# Mutating a minibinder against a Sphingomonadales HTH myb-type domain-containing protein

The target is an HTH myb-type domain-containing protein from Sphingomonadales, possibly just one domain of it.

Target sequence: MNTETAPKEAVRKARKYCVAQKARDDRLLRCLRILEAAADEGKECPTNAYLADMLGYAAPNMASGVVSLLETMGFIKVQRGRRNRVVTIVKTGSRTAGTVTSRKPGDWTEDQDAILMDGLAEGVGFTEIGRIVHKSKHACISRFNKLAAEMGEQAI

Starting minibinder sequence: SDREEVEKLYRGMKRRFKKMKKRVPKLLEELPKSKDSSVIALELRIALPNLAKIKEIIEELRKALE

Folding the sequences together gives this model.
């Protein structure tokens, strides 16, 4: 091990953790607190512009990244509409106010997802499920793969 | 000096490790009692991997100080 490069690398790792990682961790916690408070109070989900301001970001798209990470980590579920979104806090079931009414044609509803997963569990094929939910066989296969990936993430 | 900087960071990282290690049992105790259980769970989800990461950094700094 080169002694000069080893100390510089160790210092870089320590500084990156103390500055960048801690800041990101604090933003995750703060964002979840804000979203949970809105859900518990029955308020509309805060905008990305509001979240960016509260989290110390210059741009709304950076707040969108934090929301997406919380969703990926399994702490929230986000239903995105044309002009709004509804956030559900996974652990409590609390939801922000509003409904998302502008689902695209071809989007899957919770009822369609249930029919897909329950049907597969009972041995019903994708073609027959597709007939029931009004989707192609390929759409059903694609949806199953997405749902299965999401279930694996939650199990972690 | 480079050595003094490494020593400062080493002590700081050890302090951070001790604080976080003390924090984890408190979070576990509070989790079933708190209405803020989602935030506590997230803090735990963050803290446990961070303890391992911090310990690794401390060991690297210690080796640099040999």
């Amino acid at each position: 091990m080169n002694t000069e490069t080893a100390p510089k690398e160790a210092v870089r790792k320590a500084r990156k953790y103390c500055v960048a990682q801690k800041a990101r961790d604090d933003r995750l916690l703060r964002c979840l607190r804000i979203l949970e408070a809105a859900a518990d109070e029955g308020k509309e989900c805060p905008t990305n512009a509001y979240l960016a301001d509260m989290l110390g970001y210059a741009a709304p798209n950076m707040a969108s990244g934090v929301v997406s990470l919380l969703e990926t980590m399994g702490f929230i579920k986000v239903q995105r509409g044309r002009r709004n979104r509804v956030v559900t806090i996974v652990k409590t079931g609390s939801r922000t106010a509003g409904t998302v009414t502008s689902r695209k044609p071809g989007d899957w509803t919770e009822d369609q997802d249930a029919i897909l997963m329950d049907g597969l569990a009972e041995g019903v094929g994708f073609t027959e499920i597709g007939r029931i939910v009004h989707k192609s066989k390929h759409a059903c296969i694609s949806r199953f793969n997405k749902l299965a990936a999401e279930m694996g993430e939650q199990a972690i | 000096s480079d050595r003094e900087e490494v020593e400062k960071l080493y002590r700081g990282m050890k302090r951070r490790f001790k604080k976080m290690k003390k924090r984890v049992p408190k979070l576990l105790e509070e989790l079933p009692k708190s209405k803020d259980s989602s935030v506590i769970a997230l803090e735990l989800r963050i803290a446990l991997p961070n303890l391992a990461k911090i310990k690794e950094i401390i060991e690297e700094l210690r080796k640099a100080l040999e």

Every structure and binding effect described here is predicted by computer rather than measured.

## Trial 1: E5D, R16H and L42V

The thing to know about E5D, R16H and L42V is that together they greatly weaken the predicted interaction. No reliable pose emerges, so the starting design remains the current lead.

In that design, binder E5 and R16 sit on the first helix, forming a salt bridge with target R15 and resting on target Y17, respectively. Binder L42, on the second helix, fills a hydrophobic patch of target L28, L29, L32, L70, M73 and F75. Valine may be too short for it, though all three mutations could contribute.

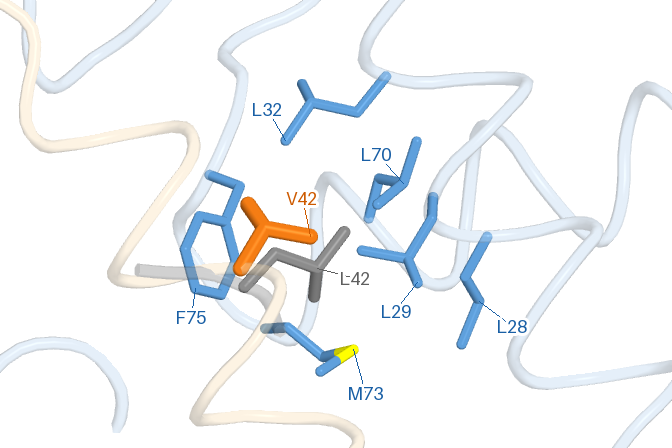
L42V overlaid on the lead's pose, with the old side chain gray, the new one orange and target L28, L29, L32, L70, M73 and F75 blue. The close-ups each come from a single predicted structure, whose polar contacts are dashed; the text follows the consensus of the predictions, so the two can differ.

## Trial 2: S38E

If S38E goes ahead, the current lead is predicted to be by far the better binder, and the variant finds no dependable pose. Binder S38, early in the second helix, hydrogen-bonds to target E36. Glutamate probably replaces that bond with repulsion between negative charges, and may also crowd the site.

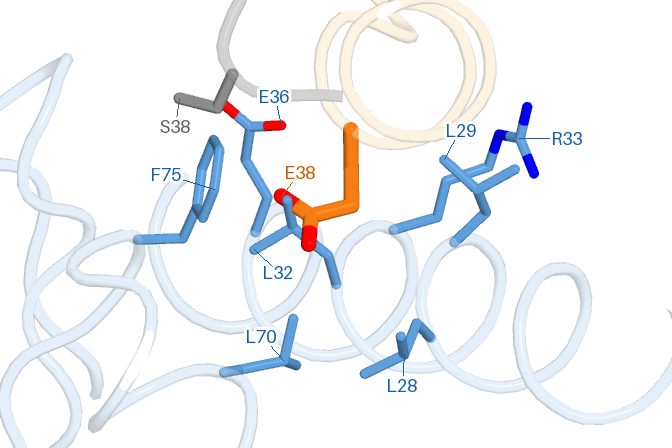
S38E overlaid on the lead's pose, with target residues including L32, R33 and E36.

## Trial 3: M20S, S38E and N50S

If the binder undergoes M20S, S38E and N50S, its complex is expected to form much less readily, and again the pose is uncertain. In the lead, binder M20 only grazes target Y17, while binder N50 lies against that ring and hydrogen-bonds to target D25. S38E alone is enough to cause such a loss, so the two serines cannot be judged.

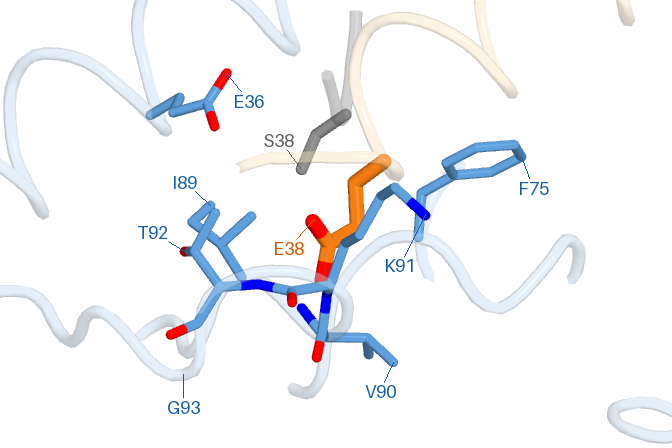
S38E overlaid on the lead's pose, with target residues including E36, F75, I89 and K91.

## Trial 4: L9T, S38T and V39I

The thing to know about L9T, S38T and V39I is that they strengthen the predicted interaction. This variant becomes the current lead.

Binder T38 keeps the hydrogen bond to target E36, and its added methyl group plausibly explains new packing against target L32 and E36. Binder I39 covers target L32 and R33, as valine did. At binder position 9, threonine only brushes target V11 and A14, where leucine packed. Elsewhere, binder E5 and V6 settle against target V11, and binder D36 gains a salt bridge with target R33. No single mutation can claim the gain.

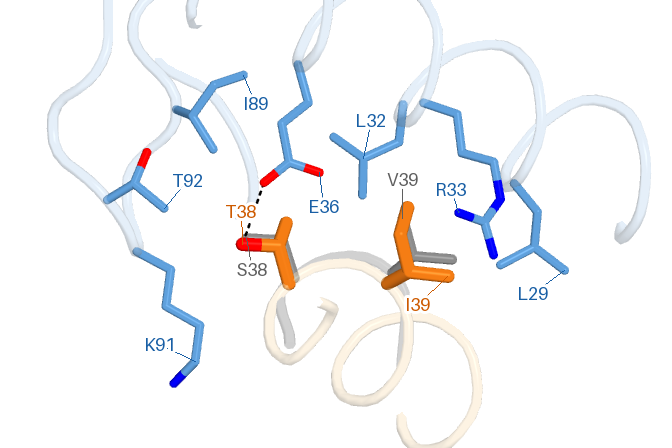
S38T and V39I, with target residues including L32, R33, E36 and I89.

## Trial 5: D2A, I39L and L42H

If D2A, I39L and L42H go ahead, the current lead remains much the better binder in the predictions. The variant has no convincing pose. In the lead, binder D2 rests on target K8, and binder I39 on target L32 and R33. The likeliest cause is L42H, which brings a polar ring to the hydrophobic patch, but it is not tested alone.

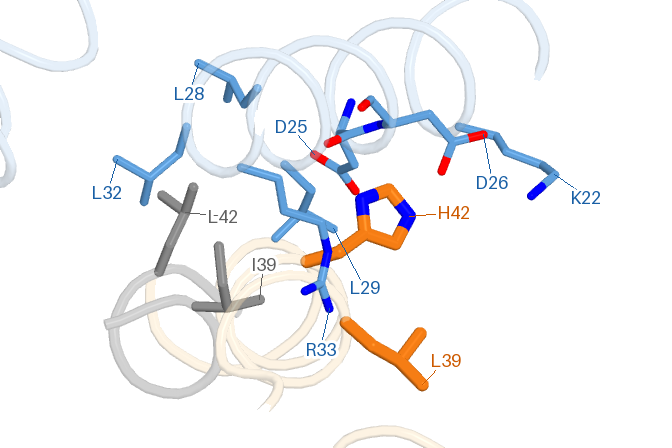
L42H and I39L overlaid on the lead's pose, with target residues including L28, L29, L32 and R33.

## Trial 6: S37Q, A41M and E60Q

If the binder undergoes S37Q, A41M and E60Q, its modelled complex forms about as readily, so the lead stays. Binder M41 keeps alanine's contact with target F75 and extends to target K91, while Q37 loosens its hold on that lysine. Binder Q60 gives up the salt bridge to target K13, and binder T38 loses its hydrogen bond to target E36. Either those polar contacts matter little or methionine offsets their loss.

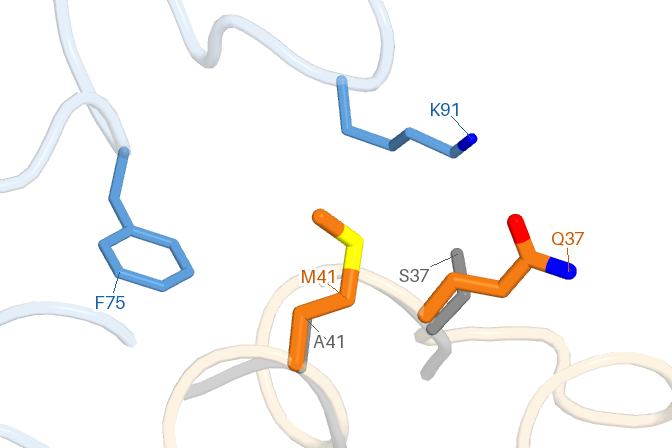
A41M and S37Q, with target F75 and K91.

## Trial 7: A41G, K53A and I54T

The thing to know about A41G, K53A and I54T is that they leave the predicted interaction essentially alone, and none is kept. Binder G41 retains only a light touch on target F75. Further along the second helix, A53 still packs against target Y17, whereas T54 mostly withdraws from it. Large side chains seem unnecessary at these positions.

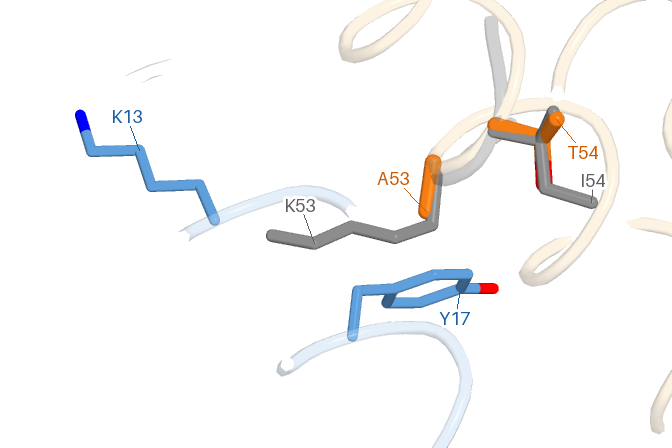
K53A and I54T, with target K13 and Y17.

## Trial 8: L61F

If L61F goes ahead, the current lead is the better binder by prediction. Binder L61, near the end of the second helix, sits against target A10 and V11. Phenylalanine keeps those contacts and adds target A14, but binder E5 leaves target V11, binder R16 leaves target C18, and the salt bridge from binder D36 to target R33 disappears. The larger ring may nudge the whole binder out of place.

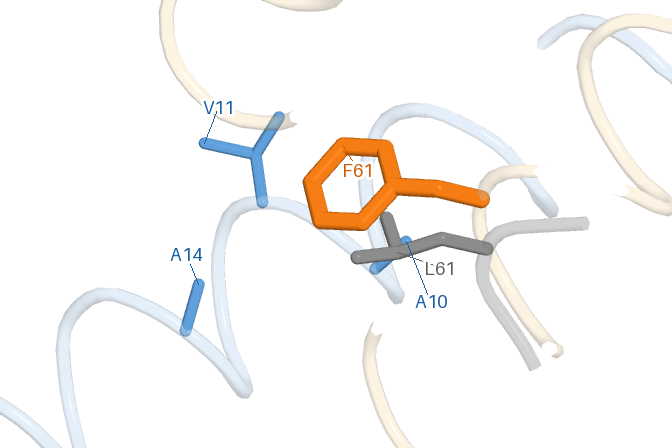
L61F, with target A10, V11 and A14.

## Trial 9: D2Y, T9F and I57W

If the binder undergoes D2Y, T9F and I57W, its complex is predicted to form about as readily, leaving the lead in place. Binder Y2 still rests on target K8, F9 packs against target V11, A14 and R15, and W57 adds target K13 to isoleucine's contacts with A14 and Y17. However, binder E5 loses its salt bridge to target R15, and binder M13 leaves target A14. The aromatic rings appear to trade old contacts for new ones.

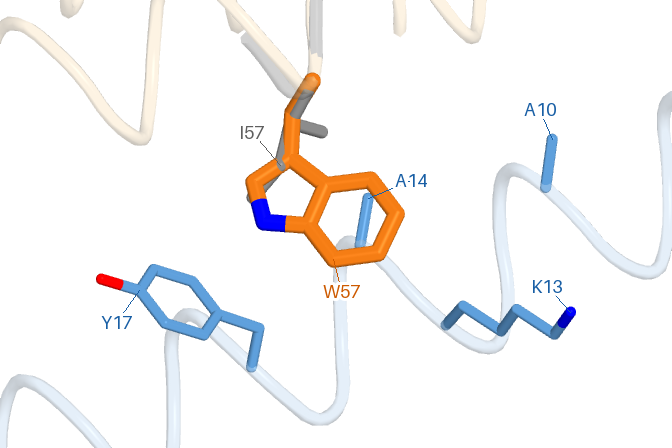
I57W, with target A10, K13, A14 and Y17.

## Trial 10: E5Q, A41M and E43K

The thing to know about E5Q, A41M and E43K is that they hardly change the computed interaction, so the lead stands. Neutral binder Q5 cannot form the salt bridge to target R15, and M41 touches target F75 as alanine does. Binder K43 still packs against target L29 but puts a positive charge near target R33. These contacts do not explain why the less favorable charges cost so little.

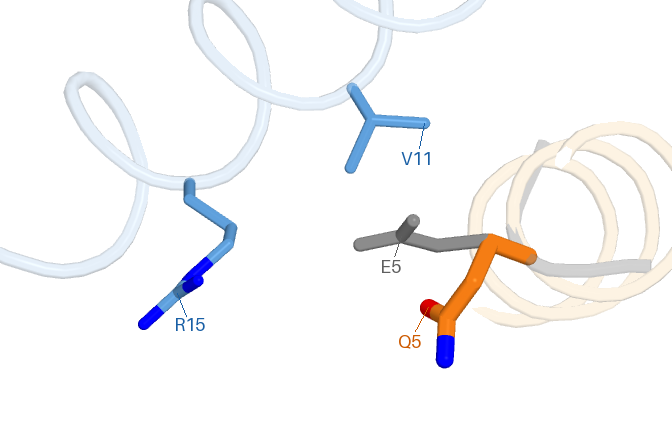
E5Q, with target V11 and R15.

## Trial 11: I39M, L42K and E43D

If I39M, L42K and E43D go ahead, the current lead is expected to bind far better than the variant, which has no trustworthy pose. In the lead, all three positions meet the target helix carrying L29, L32 and R33. Burying a charged lysine in place of binder L42 is probably costly, although the neighboring mutations may share the blame.

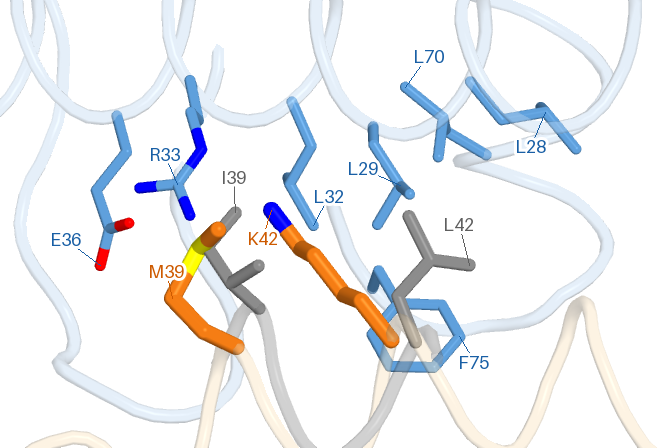
L42K and I39M overlaid on the lead's pose, with target residues including L28, L29, L32 and F75.

## Trial 12: I40A

If the binder undergoes I40A, its modelled complex forms roughly as readily, and the mutation is not kept. Neither side chain at binder position 40 makes lasting contact with the target. The salt bridge from binder D36 to target R33 also vanishes, which suggests it is dispensable.

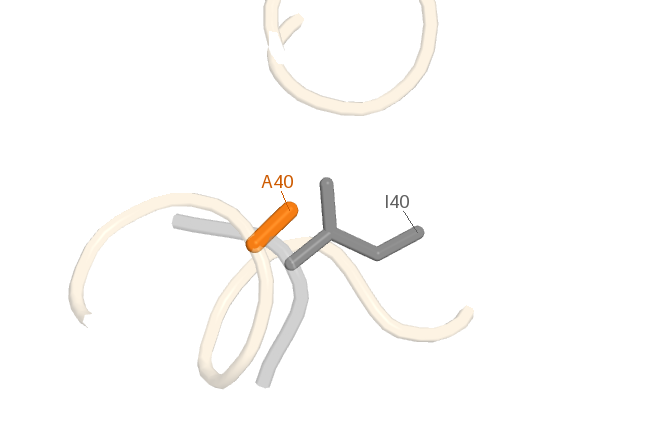
I40A, with no target residue near enough to draw.

## Trial 13: D36N, I46L and K53G

The thing to know about D36N, I46L and K53G is that they strengthen the predicted interaction, giving a new current lead. Binder N36, in the loop between the helices, drops the salt bridge to target R33. Binder L46 packs against target D25, as isoleucine did. Binder G53 scarcely reaches target Y17, and binder I54 loses its packing there too. These contacts do not account for the gain, and the mutations cannot be separated.

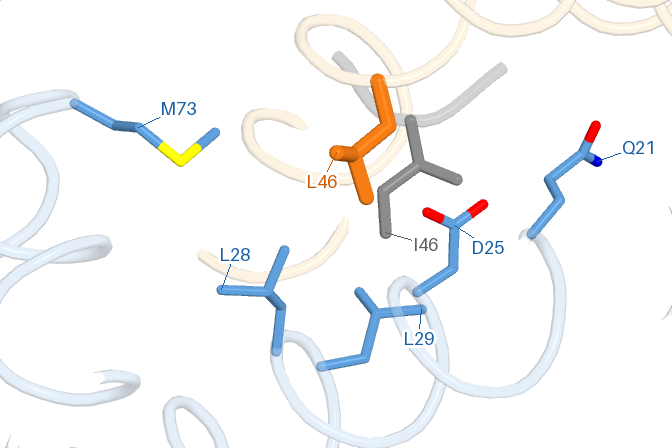
I46L, with target Q21, D25, L28, L29 and M73.

## Trial 14: E5W, M13L and E43D

If E5W, M13L and E43D go ahead, the current lead is predicted to be much the stronger binder. Binder W5 stays against target V11 but forfeits the salt bridge to target R15. Binder L13 and D43 preserve the contacts with target C18 and L29, respectively, while binder L61 slips off target V11.

Trials 9 and 10 tolerate losing that salt bridge, so it is unlikely to be the whole explanation. Tryptophan's bulk may disturb this end of the interface, but the contacts leave the size of the loss unexplained.

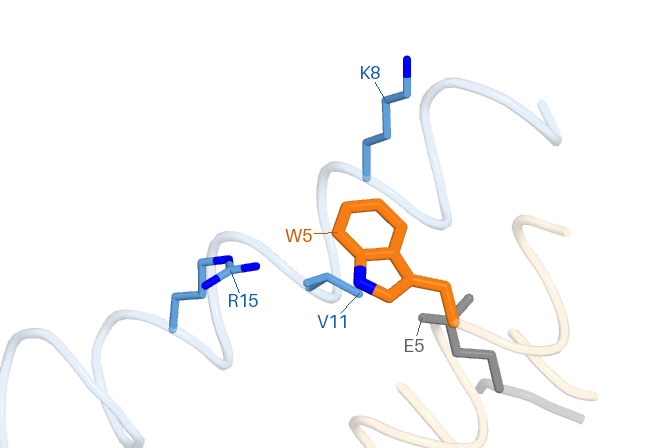
E5W, with target K8, V11 and R15.

## Trial 15: A41G

If the binder undergoes A41G, its complex is expected to form about as readily, so alanine stays. In this lead, binder A41 only skims target F75 and K91, and glycine still skims F75. With methionine also tolerated in other combinations, this looks like a permissive edge of the interface.

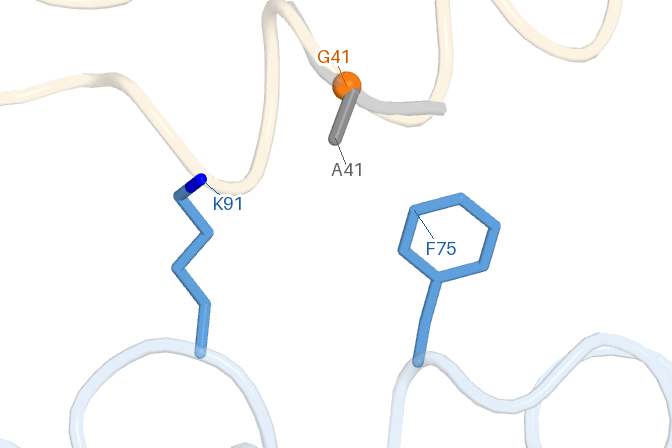
A41G, with target F75 and K91.

## Trial 16: I54T

The thing to know about I54T is that it strengthens the predicted interaction, and it joins the current lead. Both isoleucine and threonine make only glancing contact with target Y17 and Q21. The visible change lies one helical turn away, where binder N50 gains a hydrogen bond to target R24.

A smaller, polar neighbor may help N50 settle into place. Trial 7 includes I54T without a net gain, so the benefit seems to depend on the surrounding sequence.

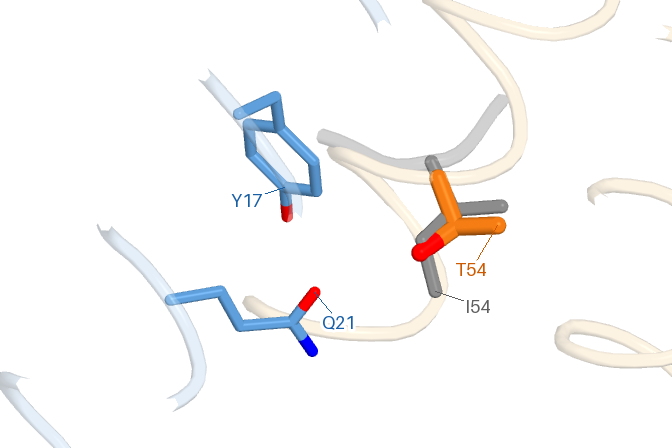
I54T, with target Y17 and Q21.

## Trial 17: K14I, K18R and K19G

If K14I, K18R and K19G go ahead, the current lead is about matched in predicted binding, and it keeps its place. These positions on the binder's first helix have no persistent target contact before or after mutation, which fits the lack of effect.

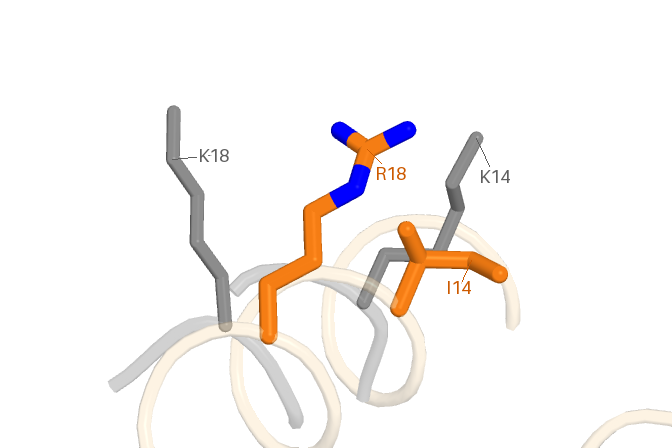
K14I and K18R, with no target residue near enough to draw.

## Trial 18: R16Y, L46I and A64N

If the binder undergoes R16Y, L46I and A64N, its complex is predicted to form far less readily, so all three are discarded. Binder Y16 loses arginine's contact with target C18. The restored binder I46 adds target L28 and L29 to its contact with D25, and binder N64 reaches target P7.

Meanwhile, binder N50 loses its packing against target Q21 and its hydrogen bond to target R24. The losses at binder positions 16 and 50 may outweigh the added packing, though no one mutation is isolated.

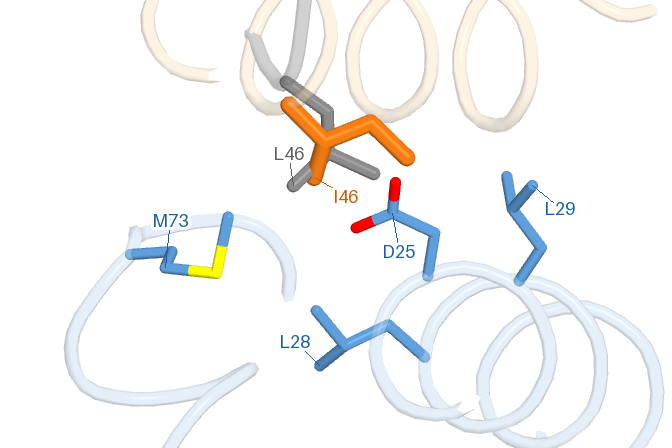
L46I, with target D25, L28, L29 and M73.

## Trial 19: L46Y

The thing to know about L46Y is that it sharply weakens the predicted interaction, leaving no credible pose, and the lead is retained. Binder L46 lies against target D25 beside the hydrophobic patch. Both leucine and isoleucine fit here in successive leads, so tyrosine's long, rigid ring is probably too large.

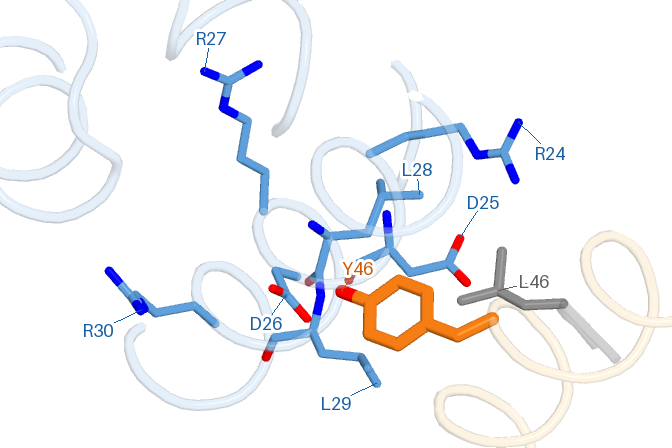
L46Y overlaid on the lead's pose, with target residues including R24, D25, L28 and L29.

## The resulting design

The best design is the lead from trial 16, carrying L9T, D36N, S38T, V39I, I46L, K53G and I54T. It is predicted to bind far better than the starting design, with a confidently modelled interface.

Final sequence: SDREEVEKTYRGMKRRFKKMKKRVPKLLEELPKSKNSTIIALELRLALPNLAGTKEIIEELRKALE

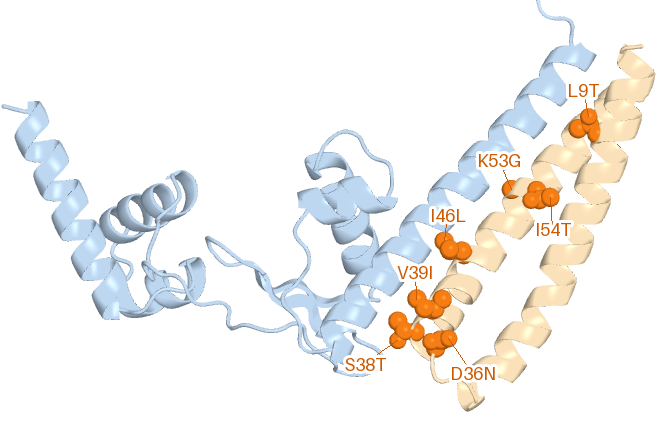
The whole final complex, with the target pale blue, the binder pale orange and the side chains that differ from the start as orange spheres.

## What this target wants from a binder

The predictions favor a helix that lays medium-sized aliphatic side chains along the target's hydrophobic patch. Binder L42 is central, meeting target L28, L29, L32 and F75, with I39 and L46 on either side and R45 against target M73 and F75. Every variant that replaces L42 is modelled as far worse, though each carries other mutations too.

Uncharged polar residues are favored at the ends of this patch. Binder T38 offers a hydroxyl to target E36 while packing against target L32 and I89. Binder N50 hydrogen-bonds to target R24 and D25, with the small T54 nearby.

Beyond these, binder V6, I57 and L61 supply moderate hydrophobic bulk along the target stretch from P7 to Y17, and binder M13 and R16 cover target C18. Individual salt bridges appear less important, and binder positions 14, 18, 19, 40 and 41 tolerate the changes tried.

The predictions argue most clearly against glutamate at binder position 38, tyrosine at 46 and, less severely, phenylalanine at 61. They also discourage shorter, polar or charged replacements for L42. Added bulk brings no reliable gain, and the favored side chains are those that fit without displacing the contacts around them.